The target is a rubrerythrin diiron-binding domain-containing protein from Bacillota, and the sequence used here may be just one domain of it. The site is a mostly helical surface where leucines and methionines lie among charged and polar side chains. A 92-residue minibinder meets it with its second and third helices and the loop between them.

Target sequence: MQEIFLLEDLLDVLIDIEIMGQGHYKDLANQAEEETLTELFKALAKQEEAHEKLYKSLKEQYVNYTTSDVDEEYMAYLDALIKDNIDFMTQKKEVMSLEEAFDLAFRLEKDTILFLREAQRHLPKAEHDKIDGLVAQEQSHIVMLRQYRSQMI

Starting binder sequence: NYEEAIEELEELAEIEEEKDLTEKELLKLMKALVDLYDEFLFDFDGGDDDFDFFDDGDDEDAIELWFEFTQAATELPEYFFQRLIELRRQRQ

All structures and binding effects here are computed, and none are measured. Each trial is compared with the parent sequence, meaning the best design up to that point.

## Trial 1: Positions 63 and 67

Problem: On binder helix 3, I63 rests against target K130, and F67 against target K130 and G133. What does I63G/F67M do?

Solution: Predicted binding is stronger, and both substitutions enter the parent sequence. G63 makes no lasting contact, while M67 keeps the old partners and adds target L134. Binder F53 and F54 also gain contacts. Flexible methionine may fit better here, but neither substitution can be credited alone.

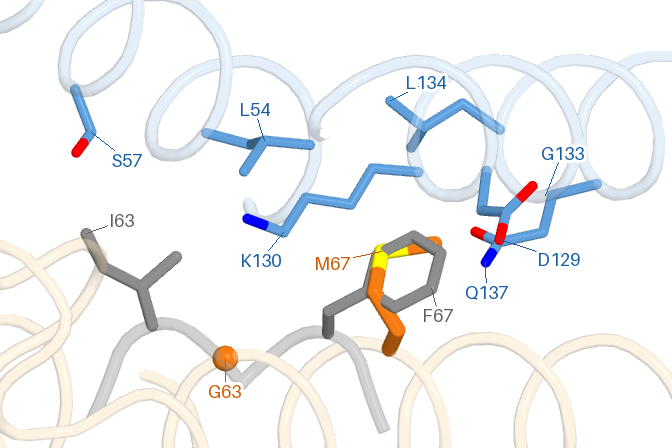
I63G/F67M near target L54, K130, G133 and L134, with old side chains gray, new ones orange and target residues blue. Each close-up shows one of several predicted models, with close polar atoms joined by dashes; the text counts only contacts that most of the models share.

## Trial 2: Position 77

Problem: Binder P77, in helix 3, touches target M144. How does P77M fare?

Solution: It is predicted to be helpful and is kept. M77 reaches target L40, A43 and L44 as well as M144. The longer side chain probably fills this hydrophobic patch, and removing proline may also steady the helix.

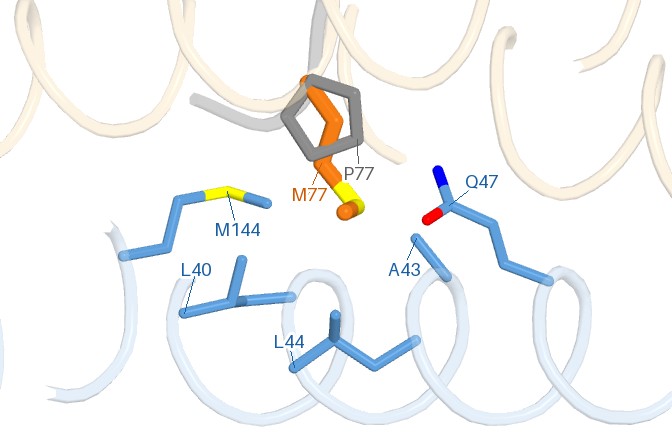
P77M with target L40, A43, L44, Q47 and M144.

## Trial 3: Positions 38 and 54

Problem: D38 on binder helix 2 forms a salt bridge with target K46. The binder's loop residue F54 lies against target L58, E127 and K130. What follows from D38S/F54V?

Solution: Predicted binding is much weaker, so the pair is dropped. S38 only grazes K46, V54 has no stable partner, and the binder shifts on the target. Losing the charge pair, the aromatic packing or both could be responsible.

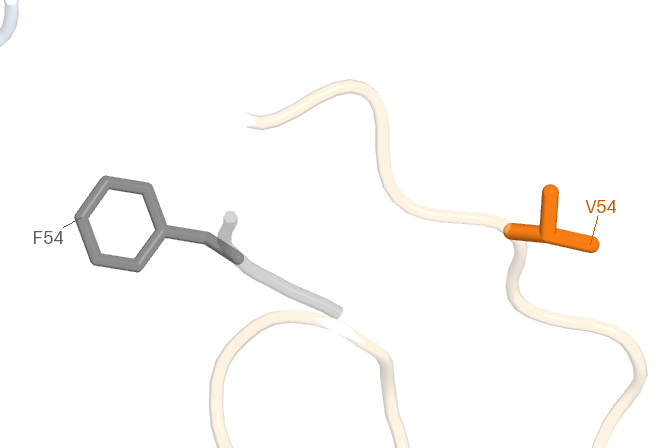
F54V, with the old binder laid onto the new pose and no target residue close enough to draw.

## Trial 4: Positions 53 and 85

Problem: Binder F53, in the loop, contacts target L54, and I85 on helix 3 contacts target Q147 and Q151. Does F53Y/I85V change anything?

Solution: The pair is predicted to be harmless, but with no gain it is not kept. Y53 has no persistent contact, and V85 retains only Q151. The lost packing apparently matters little in this design.

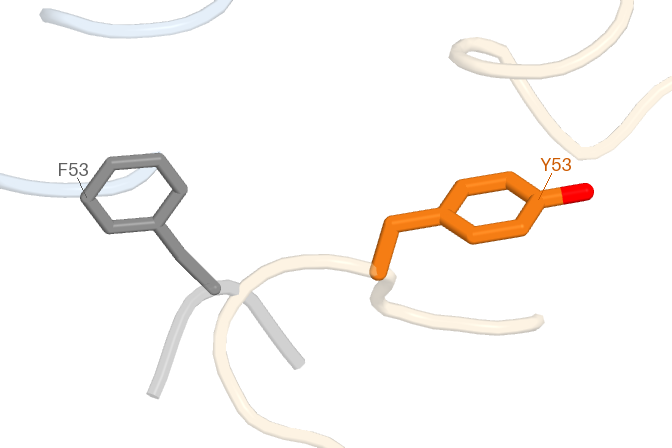
F53Y, with the old binder laid onto the new pose and no target residue in range.

## Trial 5: Positions 31 and 81

Problem: K31 on binder helix 2 pairs with target E35 and touches E39. F81 on helix 3 sits against target L40, M144, Q147 and Y148. What about K31Y/F81Y?

Solution: The variant is expected to be a far weaker binder and is discarded. It cannot be placed reliably on the target, so its contacts are unknown. The lost positive charge or a crowded hydroxyl at 81 might contribute.

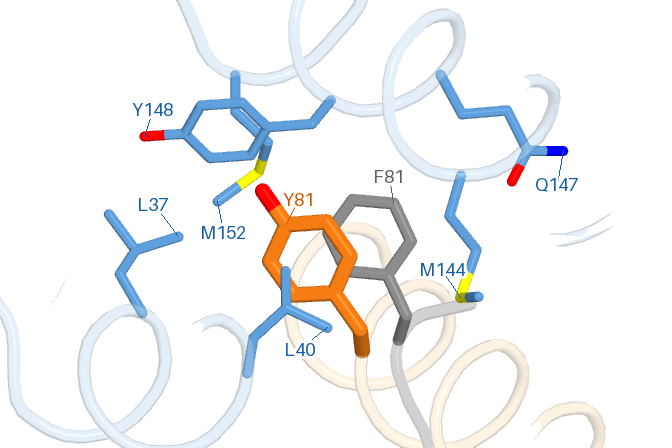
F81Y laid onto the earlier design's pose, with target L40, M144, Q147 and Y148.

## Trial 6: Position 63

Problem: Binder G63 has no regular contact with the target. What happens with G63W?

Solution: Predicted binding is about the same, and glycine stays. W63 reaches target L54 and K130, while binder M67 loses target L134. The position seems to accept bulk without rewarding it.

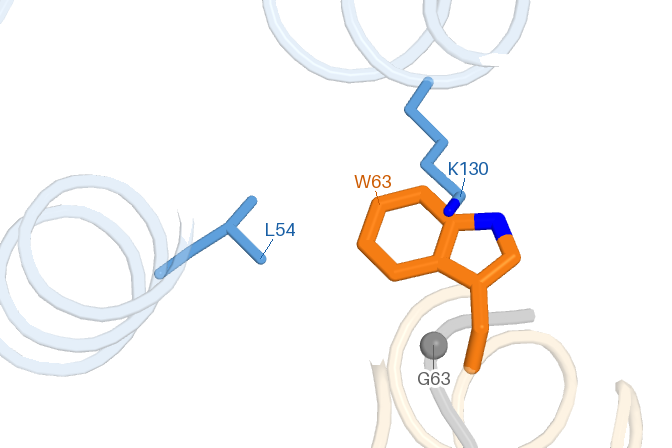
G63W with target L54 and K130.

## Trial 7: Positions 73 and 89

Problem: On binder helix 3, A73 just brushes target Q47, as R89 does target Q151. What is the effect of A73H/R89Q?

Solution: The pair is predicted to be neutral and is set aside. H73 hydrogen-bonds to Q47, and Q89 makes no lasting contact. The new bond may do little more than replace one with water.

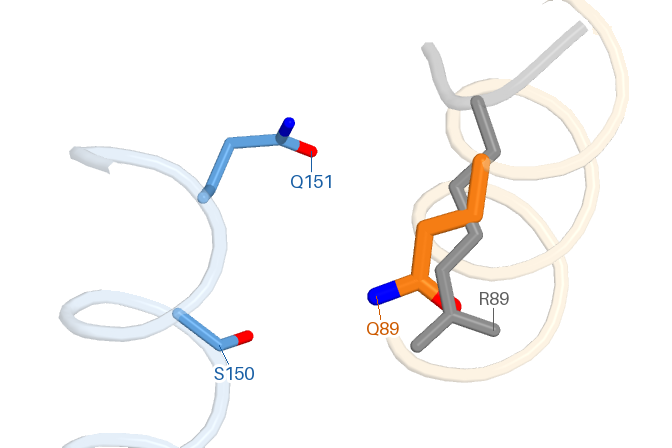
R89Q with target S150 and Q151.

## Trial 8: Positions 54 and 85

Problem: Binder F54 lies on target L58, E127 and K130, and binder I85 on target Q147 and Q151. How does F54M/I85V compare?

Solution: Predicted binding hardly changes, and the parent sequence stands. M54 holds no stable contact, and V85 keeps only Q151. Losing F54's contacts is therefore unlikely to be the whole explanation for trial 3.

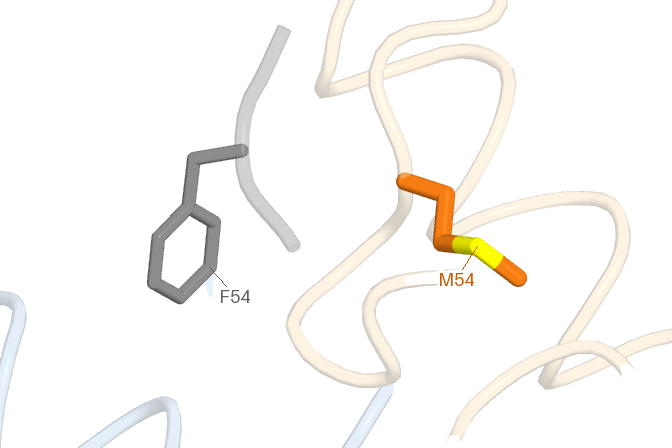
F54M, with the old binder laid onto the new pose and no target residue near enough to show.

## Trial 9: Position 34

Problem: V34 on binder helix 2 nestles against target K42 and A43. What does V34Y do?

Solution: It is predicted to be harmless, though no improvement, and is not adopted. Y34 contacts target K42 and K46 but gives up A43. The ring seems to trade one contact for another.

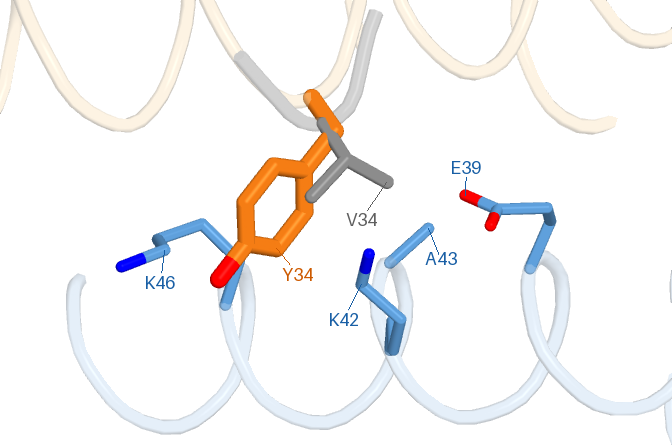
V34Y with target E39, K42, A43 and K46.

## Trial 10: Positions 30 and 31

Problem: On binder helix 2, M30 touches target T36, E39 and L40, while K31 forms a salt bridge with target E35 and touches E39. What comes of M30V/K31D?

Solution: Predicted binding is essentially unchanged, and the pair is left behind. V30 keeps only E39, and D31 puts a negative charge near that same glutamate. The contacts do not explain this tolerance, but it suggests the E35 bridge is dispensable.

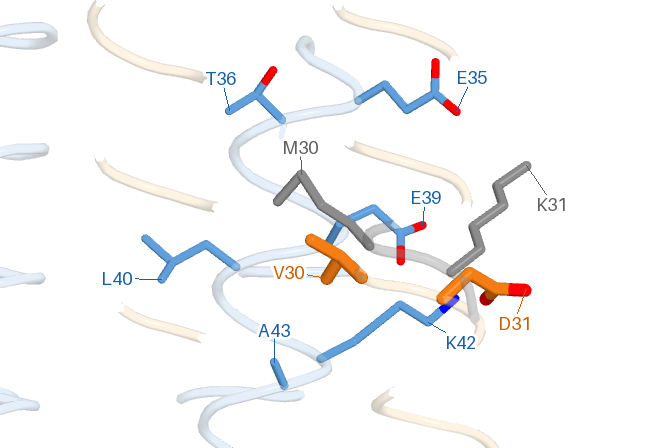
M30V/K31D with target E35, T36, E39, L40, K42 and A43.

## Trial 11: Position 34

Problem: Binder V34 still contacts target K42 and A43. How does V34I fare?

Solution: The variant is expected to be a stronger binder and becomes the parent sequence. I34 keeps both partners and adds target E39 and K46. Its extra carbon probably reaches the nonpolar stems of these charged residues without sacrificing A43, as tyrosine does. In the loop, binder F53 gains a backbone hydrogen bond to target K130.

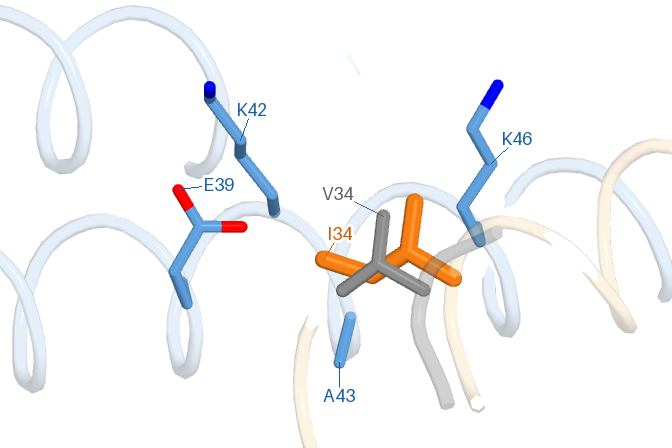
V34I with target E39, K42, A43 and K46.

## Trial 12: Position 44

Problem: F44 on binder helix 2 leans on target K53. What is the effect of F44I?

Solution: It is predicted to be harmful and is not kept. I44 scarcely reaches K53, and binder F53 loses both target L58 and its backbone bond to target K130. The ring at 44 may cover the lysine's stem and help position the loop.

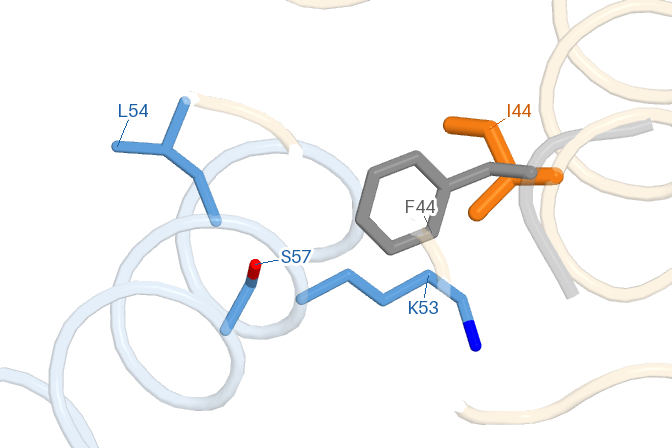
F44I with target K53, L54 and S57.

## Trial 13: Position 53

Problem: Binder F53 now contacts target L54, L58, K130 and L134, with a backbone bond to K130. What does F53I do?

Solution: Predicted binding is weaker, so phenylalanine stays. I53 retains only L54 and makes a backbone bond to target S57 instead. Binder F54 loses target Y62, L123 and I131. F53 is more engaged than in trial 4, which may explain why replacing it costs more here.

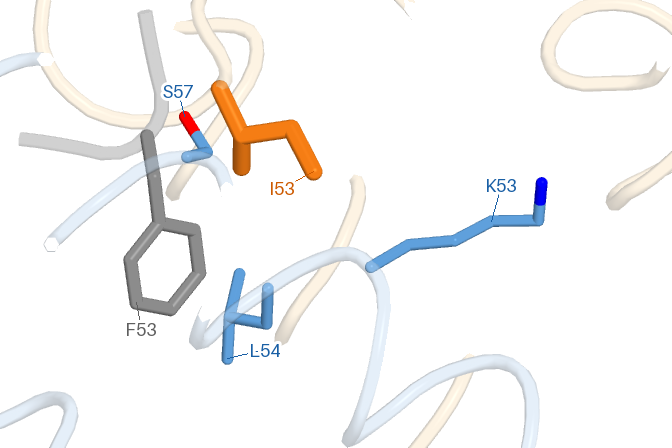
F53I, with the old binder laid onto the new pose, beside target K53, L54 and S57.

## Trial 14: Position 78

Problem: E78 on binder helix 3 hydrogen-bonds to target S140 and lies against S140 and M144. Does E78Q matter?

Solution: The substitution is predicted to be neutral and is not carried forward. Q78 makes the same contacts, suggesting that the negative charge is unnecessary.

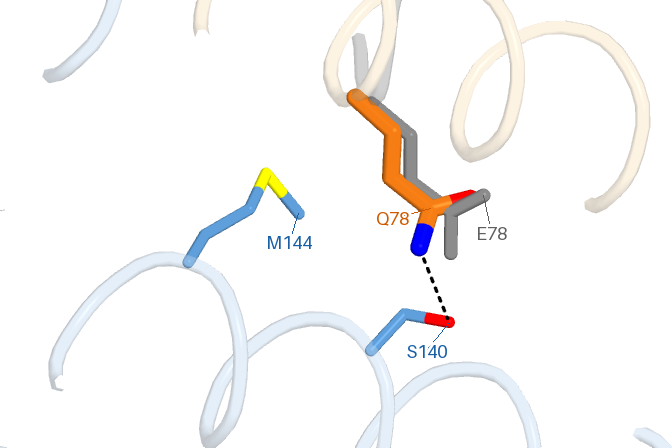
E78Q with target S140 and M144.

## Trial 15: Positions 41 and 44

Problem: On binder helix 2, L41 touches target E49, A50 and K53, and F44 also touches K53. What about L41Y/F44R?

Solution: Predicted binding is far weaker, and the pair is dropped. Y41 keeps A50 and K53 but loses E49, while R44 finds no stable partner. Arginine may be repelled by the lysine, although tyrosine's bulk could also contribute.

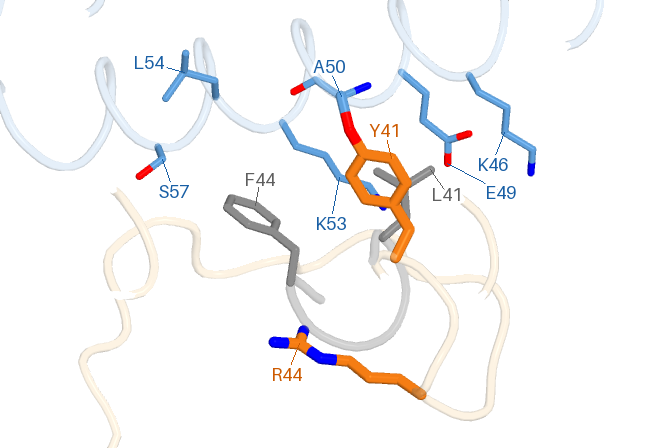
L41Y/F44R with target K46, E49, A50 and K53.

## Trial 16: Positions 44 and 78

Problem: Binder F44 rests on target K53, and binder E78 contacts target S140 and M144. How does F44Y/E78A compare?

Solution: The pair is predicted to be very harmful and is discarded. Y44 still touches K53, but A78 keeps only M144, losing the hydrogen bond to S140. Binder F53 also loses its hold on target L58 and L134 and its backbone bond to K130. The missing S140 bond, a disturbed loop or both may be to blame.

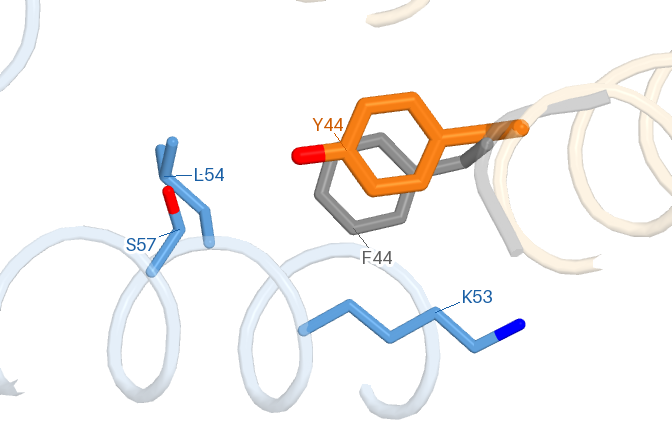
F44Y with target K53, L54 and S57.

## Trial 17: Positions 46 and 81

Problem: G46 on binder helix 2 has no lasting target contact, while F81 on helix 3 lies against target L40, M144 and Y148. What follows from G46E/F81T?

Solution: Predicted binding is stronger, and both substitutions are kept. E46 stays clear of the target. T81 contacts target Q147 and Y148 and hydrogen-bonds to Y148, while binder R88 gains a hydrogen bond to target Q151. A small polar residue may suit this spot, and glutamate may stabilize helix 2, but their effects cannot be separated.

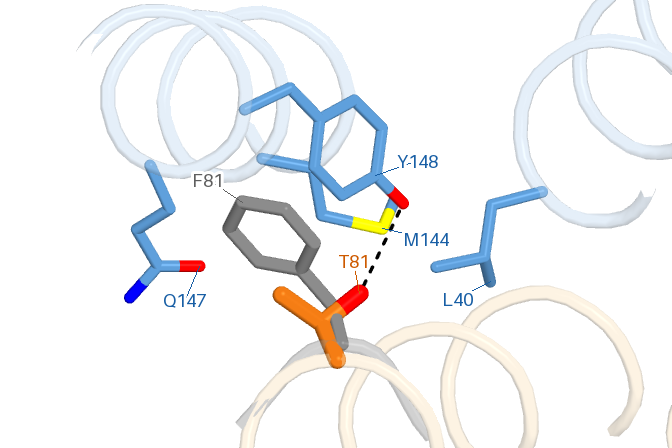
F81T with target L40, M144, Q147 and Y148.

## Trial 18: Positions 64 and 77

Problem: On binder helix 3, E64 touches target K130, and M77 sits on target A43, L44 and M144. What does E64R/M77R do?

Solution: The variant is expected to be a much weaker binder and is not kept. No reliable bound arrangement emerges. Arginine at 64 would face a like charge, and at 77 it would bring charge into a hydrophobic patch, so either could be the cause.

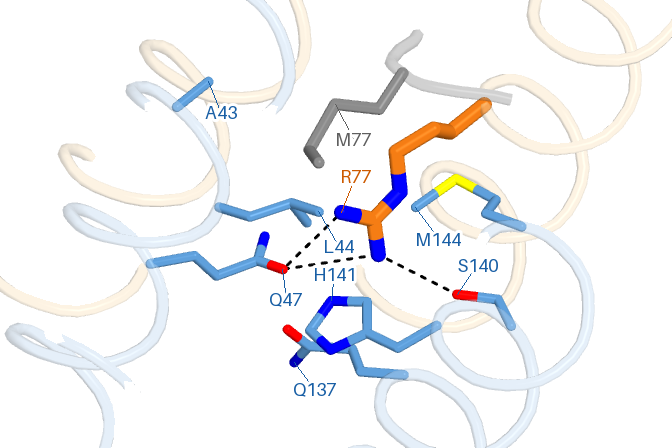
M77R with target A43, L44, Q47 and M144.

## What this target wants

The best design comes from trial 17 and carries V34I/G46E/I63G/F67M/P77M/F81T. Its predicted binding is much stronger than the starting design's, and its interface is modelled with confidence.

Final binder sequence: NYEEAIEELEELAEIEEEKDLTEKELLKLMKALIDLYDEFLFDFDEGDDDFDFFDDGDDEDAGELWMEFTQAATELMEYFTQRLIELRRQRQ

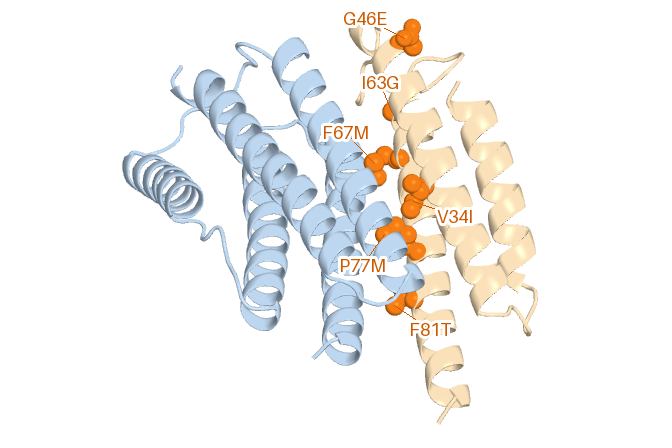
The final complex, with the target pale blue, the binder pale orange and side chains that differ from the start as orange spheres.

The predictions favor hydrophobic side chains that fit their surroundings. The clearest cases, each isolated by a single substitution, are binder M77 on target A43, L44 and M144, and binder I34 against target K42, A43 and K46. They also favor phenylalanine at binder 44, beside target K53, and at binder 53, among target L54, L58 and L134. Binder M67 near target L134 and T81 bonding to target Y148 look useful, though each arrives with another substitution.

Among polar contacts, the predictions support keeping glutamate or glutamine at binder 78 for target S140 and, less certainly, binder D38 for target K46. Binder positions 30, 31, 63, 73, 85 and 89 appear more forgiving, and added bulk at 34 or 63 brings no predicted gain when it comes as an aromatic ring.

The predictions argue against isoleucine at binder 44 or 53. Arginine at 44, 64 or 77, tyrosine at 31, 41, 44 or 81, and valine at 54 are also best avoided, although the evidence against these comes only from paired substitutions.